# Nanobody replacements against a spider mite autophagy-related protein

The starting design was a 116-residue nanobody (VHH), modelled against an autophagy-related protein from spider mites (Tetranychidae). The structures and binding effects here were all computed, and none was measured.

Target sequence: MRNSSTGSYYKERKDFAARKTECETLKAKYENKIPVIIERYNKERHLNLMEKTKFLVPGDLYVSKLLMIIRDKVRVNENQAIYLVADNKTILTMTKTMAEVYQEHKDEDGFVYITYASQSVFGANSA

Starting nanobody: QVQLQESGGGLVQPGGSLRLSCAASGDISKYLMLGWYRQSPGKQRELVATILNNGGANHVYSVKGRFTISRENAKNAWYLQMNSLKPEDTGVYYCHAKINLDLHSWGQGTQVTVSS

Folding the sequences together gives this model.
């Protein structure tokens, strides 16, 4: 329960059984939708936190469109490049659909995990 | 722990070319970002170029058009082709891998010296 109320990732707040049950419940209601967890990278300093973290998205939605939706919710200024990162390590390609992302990045609990981060997170570690 | 090893540095005359290589002990196709940095005498380490795992490459202004980052996933290696070298390009060049958002690794560095 420690840190569950503030700044904690979904996987840190919920164990596997709970996450799997939540995913199955969502999928039972919405057969043609992709269950996605979208969270701000915890070391991000320039982008707003979104209120919601659990989303259902159409399988035919392009990553480019998802990015536009997220950008509108989290952008602080017009010039920030924002990246969507699956599984903490794969930058999502703009021309893929969420169905393709699901097939490539579905977690064992059933969700796709996407972290958003600004260009500054990828910037150089100055010596 | 991922280990990185640079090669290809050396002494070259102004206008010359060098190709740096970085070999990784892990599967680079899964790394978030690969890069090259340099440190000139008396200065801080600075970015030179990056290539993301989606294929996007970026080069700093001072090297744009002269340097090209590339990757060869099958060999677990990435490269910096350096053309039209200038004395101000002199420094220690480090390869860098951002394995995921939280984890990264550095090479030990290779010296590049551009002088007549």
């Amino acid at each position: 329960m420690r840190n569950s109320s503030t700044g904690s990732y979904y996987k840190e707040r919920k164990d596997f059984a709970a996450r799997k049950t939540e995913c199955e419940t969502l999928k039972a209601k919405y057969e043609n939708k992709i269950p996605v967890i979208i969270e701000r990278y915890n070391k991000e300093r320039h982008l707003n936190l979104m209120e919601k973290t659990k989303f259902l998205v159409p399988g035919d939605l392009y990553v480019s469109k998802l990015l536009m939706i997220i950008r509108d919710k989290v952008r602080v200024n017009e010039n920030q490049a924002i990246y969507l990162v699956a599984d903490n390590k794969t930058i999502l390609t703009m021309t893929k659909t969420m169905a393709e992302v699901y097939q490539e990045h579905k977690d064992e609990d059933g969700f796709v995990y996407i972290t958003y981060a600004s260009q500054s997170v990828f910037g150089a570690n100055s010596a | 722990q991922v280990q990185l090893q640079e090669s290809g540095g050396g002494l070259v005359q102004p206008g010359g070319s060098l190709r740096l290589s970085c070999a990784a002990s892990g599967d680079i196709s899964k790394y978030l970002m690969l890069g090259w940095y340099r440190q000139s005498p008396g200065k801080q380490r600075e970015l030179v170029a990056t290539i993301l795992n989606n294929g996007g490459a970026n080069h700093v202004y001072s090297v744009k058009g002269r340097f090209t980052i590339s990757r060869e996933n099958a060999k677990n290696a990435w490269y910096l082709q350096m053309n039209s070298l200038k004395p101000e390009d002199t420094g220690v060049y480090y390869c860098h891998a951002k394995i995921n958002l939280d984890l990264h690794s550095w090479g030990q560095g290779t010296q590049v010296t551009v002088s007549s």

Numbering runs sequentially along each chain, without an antibody scheme. In CDR1, binder L32 lay against target V85, K89, I91 and F122, while binder M33 also touched F122. In CDR2, binder L52 covered target Y83 and I91, N53 hydrogen-bonded to the backbone of target K89 and I91, and N54 rested on I91. Framework Y37 touched target A124.

In CDR3, binder K98 met target F122 and binder N100 met target K89. Binder L101 nestled among target Y41, V85, N88, T115 and F122, its backbone hydrogen-bonding to Y41 and the N88 backbone. Binder D102 also bonded to those two residues.

Each mutant was made from, and compared with, the best design so far, called the parent sequence. All replacements were in the binder.

## L32I and D102L

This mutant carried L32I and D102L, and predicted binding was diminished. It had no reliable pose. Isoleucine changed the branching of the side chain facing target V85, I91 and F122, while leucine could not make the aspartate's hydrogen bonds to target Y41 and N88. Either could have mattered, and neither was kept.

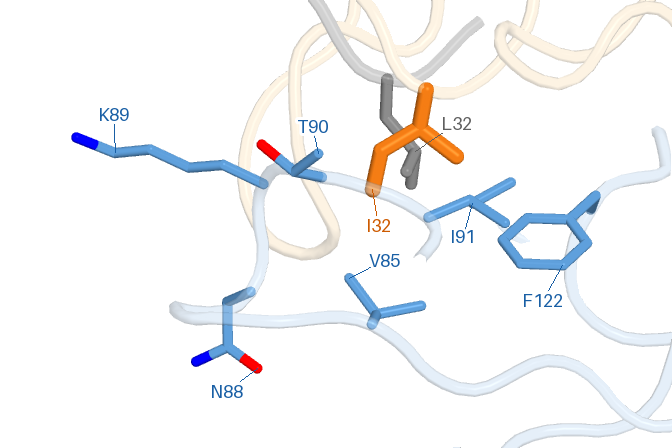
L32I near target V85, K89, I91 and F122, with the old side chain gray, the new one orange and target residues blue. Dashes in these pictures mark polar contacts in a single prediction; only those that persist from model to model count as bonds in the text.

## L32Y and I99H

Following L32Y and I99H, the complex showed impaired predicted binding, and its arrangement was uncertain. Tyrosine may have fitted poorly into the leucine's mostly hydrophobic site. CDR3's I99 had only grazed target K89, but its replacement could not be ruled out as a cause. The parent sequence stayed.

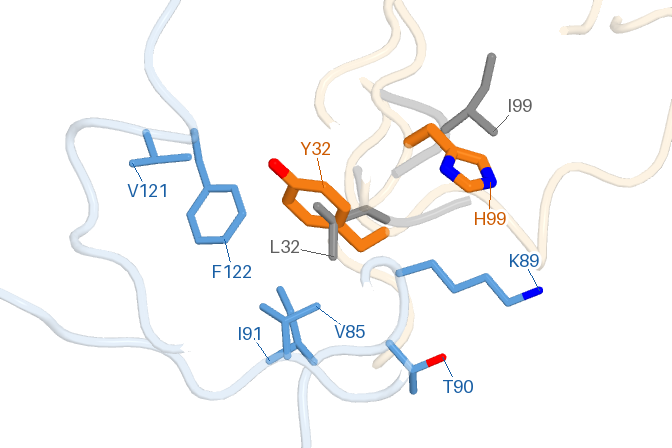
L32Y and I99H laid onto the earlier design's pose, near target V85, K89, I91 and F122.

## K98N

Set against the parent sequence, the K98N variant was predicted to bind far better. Asparagine touched target F122 as lysine had, but the pose shifted. Binder M33 now reached target Y83, framework Y37 hydrogen-bonded to the target F122 backbone, and framework L47 met target Q119. A shorter, neutral side chain plausibly let the nanobody settle more snugly around F122. This became the parent sequence.

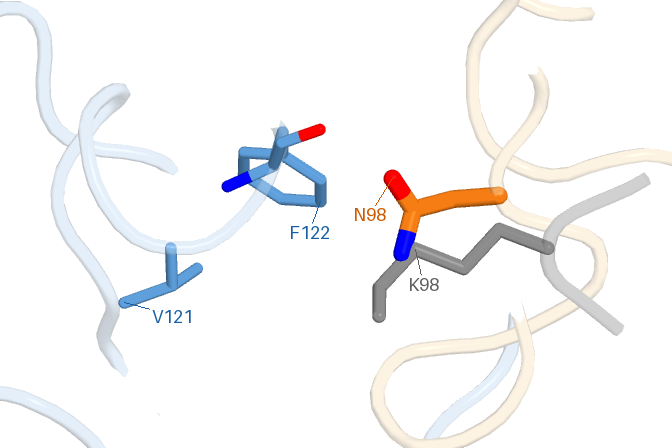
K98N beside target V121 and F122.

## L32I, H96L and N98D

The mutant with L32I, H96L and N98D had sharply diminished predicted binding. Binder I32 lost the contact L32 now had with target T90. In CDR3, L96 leaned on target G123, which histidine had only brushed, and D98 traded F122 packing for a bond to the G123 backbone.

Binder Y37 moved its bond to the target A124 backbone, and the M33 and L47 contacts gained with K98N disappeared. New packing by binder L52 on target F122 and binder N54 on target I91 apparently did not compensate. A charge near F122 may have been unwelcome, though it was not tested alone. Nothing was carried forward.

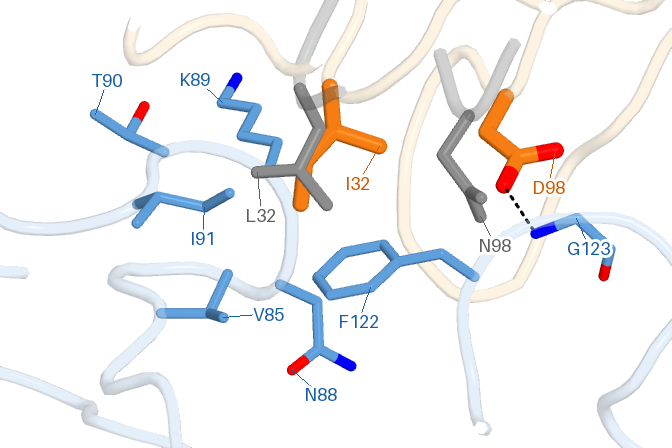
L32I and N98D with target V85, I91, F122 and G123.

## L32N, N54G and L101K

After L32N, N54G and L101K, modelled binding was severely impaired, with no dependable pose. Two leucines that had covered target V85 and F122 became polar or charged, and glycine removed the side chain that had bonded to target T93. Burying polar groups without partners is costly, which probably contributed. All three were dropped.

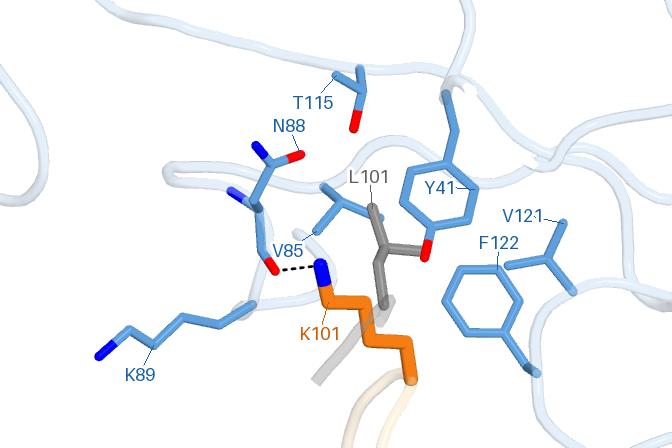
L101K among target Y41, V85, N88, T115 and F122.

## L52T, N54G and N98M

The L52T, N54G and N98M variant was computed to be far inferior to the parent sequence. Binder T52 still touched target Y83 and I91, and M98 still touched F122, but G54 lost the bond to target T93. Binder L32 and L101 both came away from target F122, and D102 lost its bond to target Y41.

New bonds from binder T50 to target Q119 and binder N58 to target Y83 did not rescue it. The long methionine may have disturbed the fit around F122, although the three effects could not be separated. The parent sequence stood.

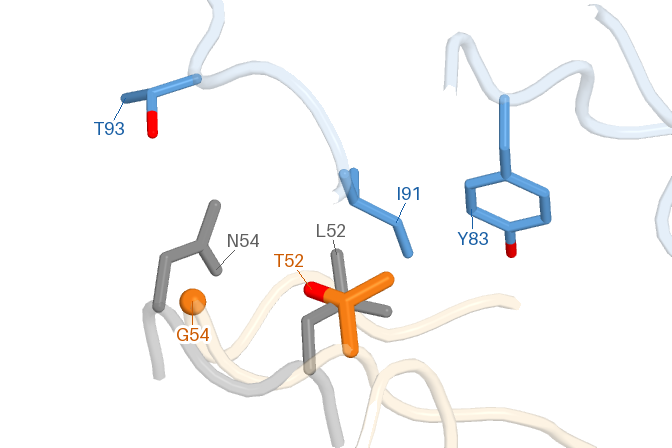
L52T and N54G near target Y83, I91 and T93.

## L32W, T50Q and N100A

This mutant combined L32W, T50Q and N100A, and predicted binding fell steeply. No convincing pose emerged. Tryptophan may have crowded the leucine's site, glutamine lengthened a CDR2 residue that had skimmed target Y83 and Q119, and alanine trimmed one that had rested on target K89. None was retained.

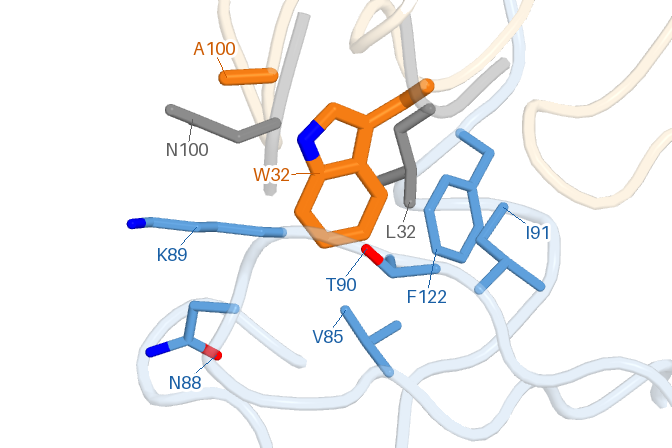
L32W and N100A near target V85, K89, I91 and F122.

## D102F

Following D102F alone, the complex showed greatly impaired predicted binding and could not be placed with confidence. Phenylalanine added bulk and could not replace the hydrogen bonds to target Y41 and N88. Together with the earlier leucine mutant, this suggested a need for a small polar group here. Aspartate stayed.

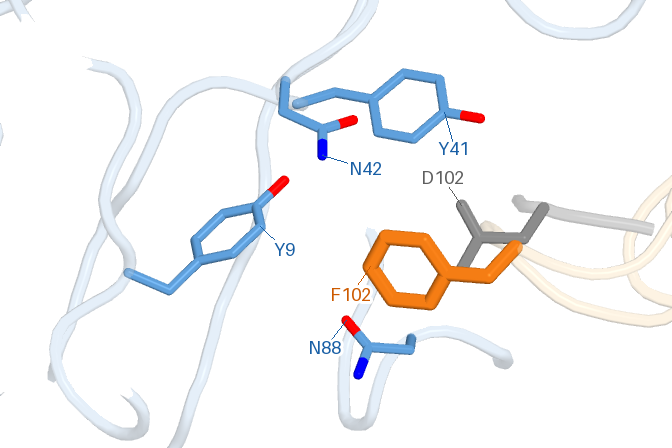
D102F near target Y9, Y41, N42 and N88.

## N53W and N54L

Compared with the parent sequence, the N53W and N54L variant had far poorer predicted binding and no trustworthy pose. Binder N53 had only grazed target K89 in the parent sequence, while N54 had bonded to target T93. Larger hydrophobic side chains presumably suited this CDR2 turn badly, and both were discarded.

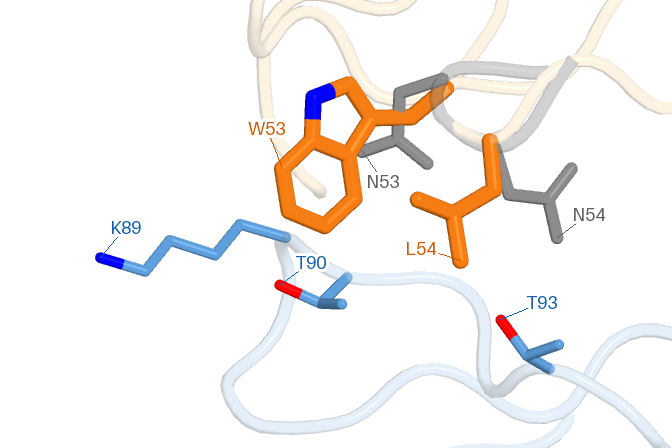
N53W and N54L laid onto the earlier design's pose, near target K89, T90 and T93.

## L52D and D102N

The mutant with L52D and D102N had enhanced predicted binding. Binder D52 kept target I91 but let go of Y83, and N102 kept the bond to target Y41 but not N88. Meanwhile, binder N53 packed against target T90 and I91 and bonded to the I91 backbone.

Closer seating of CDR2 on this target strand may have outweighed the losses, though neither replacement could be credited alone. Both entered the parent sequence.

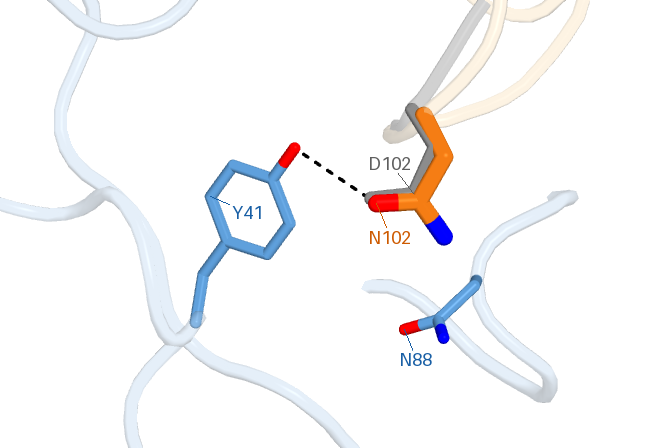
D102N beside target Y41 and N88.

## K30S

After K30S, modelled binding was essentially unchanged. Lysine and serine alike made only glancing contact with target K89, so this CDR1 charge seemed to matter little. The parent sequence kept its lysine.

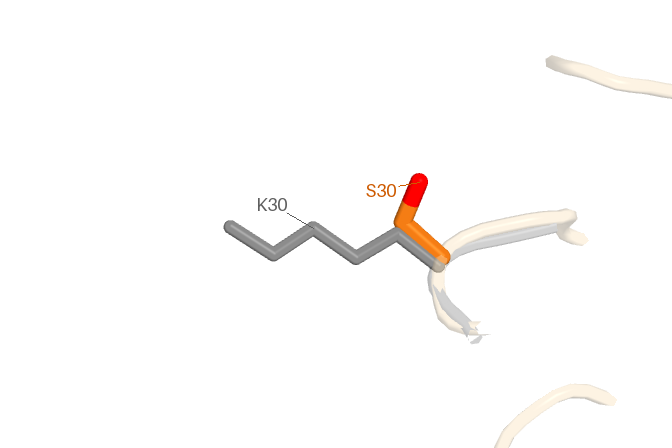
K30S, with no target residue close enough to be drawn.

## H104S

The H104S variant was about indistinguishable from the parent sequence in predicted binding. Neither side chain at this CDR3 position held a steady contact with the target, consistent with the neutral result. It was not adopted in this round.

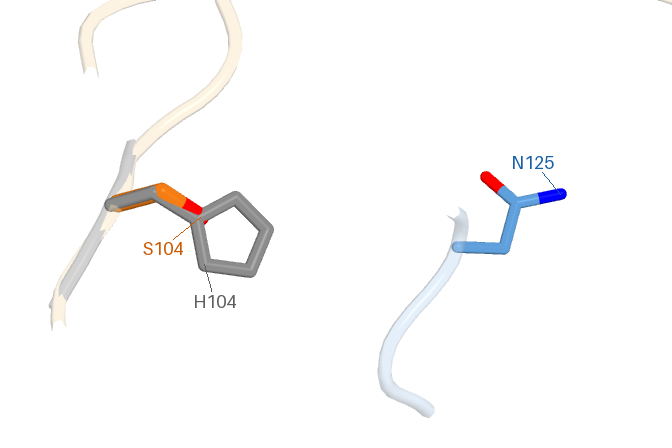
H104S with target N125.

## Y31L and N58Y

This mutant carried Y31L and N58Y, and predicted binding was roughly preserved. CDR1 position 31 had no lasting target contact before or after. In CDR2, the Y58 ring lay against target Q119, which asparagine had hardly reached, and binder T50 gained a hydrogen bond to Q119. These additions brought no clear advantage, so the parent sequence remained.

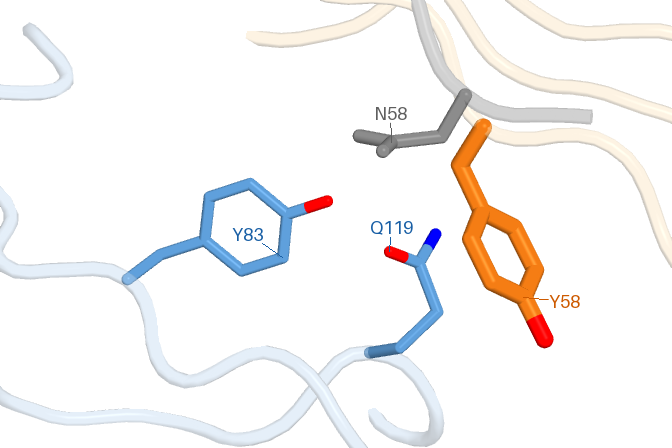
N58Y near target Y83 and Q119.

## M33Y and H96T

Following M33Y and H96T, predicted binding was badly impaired and the pose was unresolved. Flexible binder M33 had spanned target Y83 and F122, where a rigid ring may not have fitted. Threonine also shortened the side chain that had rested on target G123. Both were dropped.

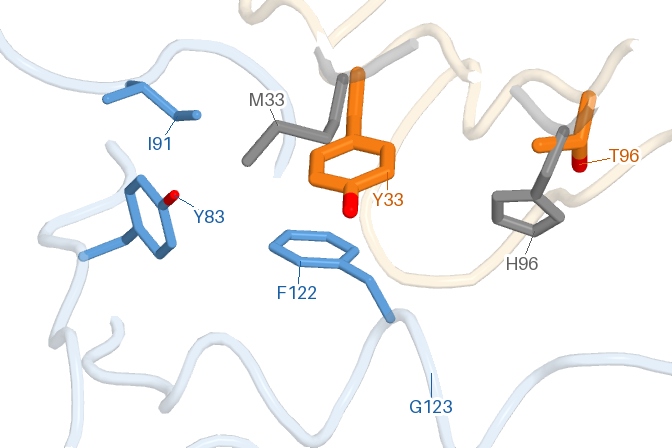
M33Y and H96T near target Y83, I91, F122 and G123.

## T50A, N54Q and H96I

Against the parent sequence, the T50A, N54Q and H96I variant was predicted to be far inferior. Binder A50 still skimmed target Q119, and I96 still touched target G123. Binder Q54 kept the T93 hydrogen bond and packed on target I91, but lost asparagine's bond to the I91 backbone and its packing on T93.

Binder N53 also lost its hold on target T90 and I91. Glutamine's extra methylene may have pushed the turn off the strand, though it was not tested alone. None was kept.

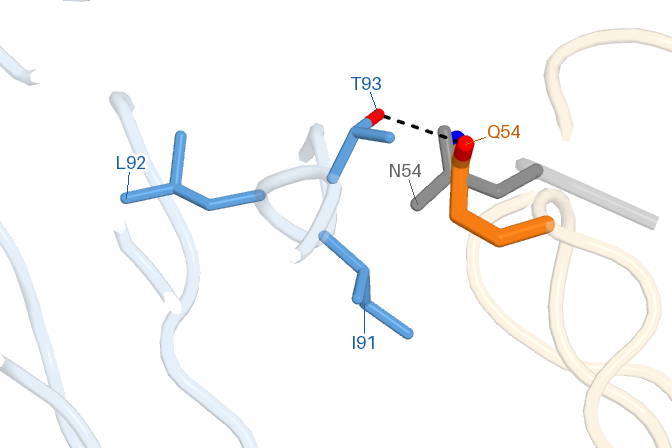
N54Q beside target I91, L92 and T93.

## Y31L, N58Y and H104S

The mutant combining Y31L, N58Y and H104S had enhanced predicted binding. As before, binder Y58 packed on target Q119 and T50 bonded to it, while positions 31 and 104 made no steady target contact. The contacts did not explain why two neutral mutants gave a gain when combined. All three replacements entered the parent sequence.

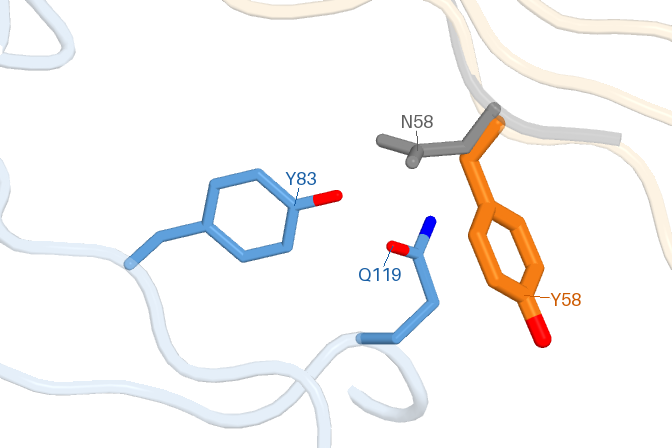
N58Y with target Y83 and Q119.

## L101F

Following L101F, the complex showed impaired predicted binding. Phenylalanine kept the leucine's packing partners and the N88 backbone bond, and also reached target A117 and V121. However, its backbone bond to target Y41 disappeared. Binder N53 stopped packing on target T90 and I91, and N54 lost its bond to the I91 backbone. The larger ring seemingly gained local contact at the expense of the wider fit, so leucine stayed.

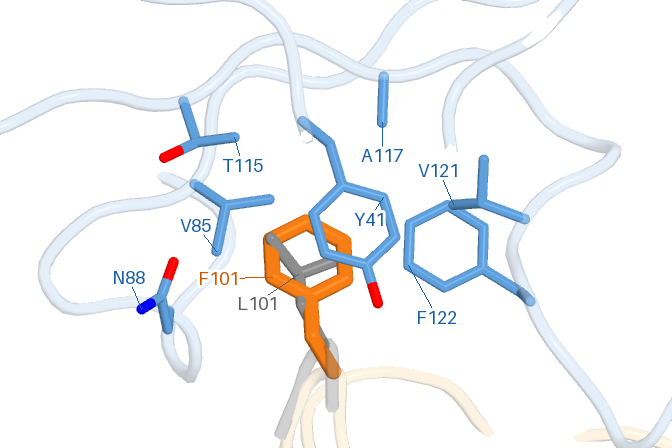
L101F among target Y41, V85, N88, T115, A117, V121 and F122.

## The best design

The best design carried Y31L, L52D, N58Y, K98N, D102N and H104S. It had a confidently modelled interface and was predicted to bind far better than the start.

Final nanobody: QVQLQESGGGLVQPGGSLRLSCAASGDISKLLMLGWYRQSPGKQRELVATIDNNGGAYHVYSVKGRFTISRENAKNAWYLQMNSLKPEDTGVYYCHANINLNLSSWGQGTQVTVSS

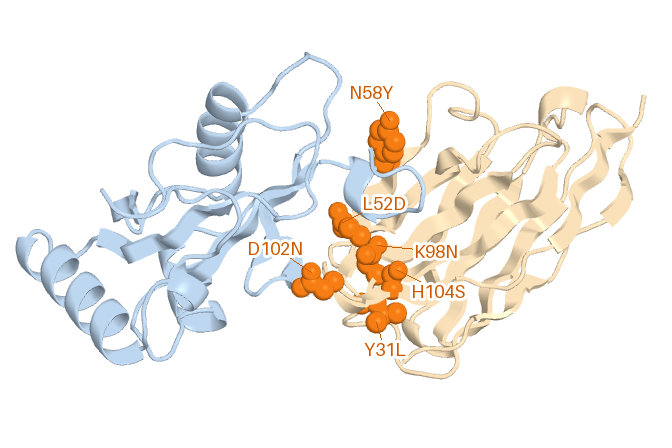
The whole final complex, with the target pale blue, the binder pale orange and side chains differing from the start as orange spheres.

## What the predictions favored for this target

The predictions favored moderately sized hydrophobic side chains around target F122: binder L32 and L101, which also covered target V85, and M33, which reached target Y83. Beside them, short, neutral N98 gave the clearest single gain, with framework Y37 bonding to the F122 backbone.

Small polar residues were favored around that core. Binder N53 and N54 engaged the target's T90–T93 stretch, with D52 alongside, and position 102 took aspartate or asparagine to bond with target Y41. Binder T50 and Y58 met target Q119, although their predicted benefit appeared only in combination.

The clearest things to avoid were aromatic rings at binder positions 101 and 102. Mutants with rings at 32, 33 or 53, or any tested replacement at 32, 54 or 96, also fared worse, but always carried other changes. Extra contacts did not guarantee better predicted binding, particularly when the fit around target F122 or I91 loosened.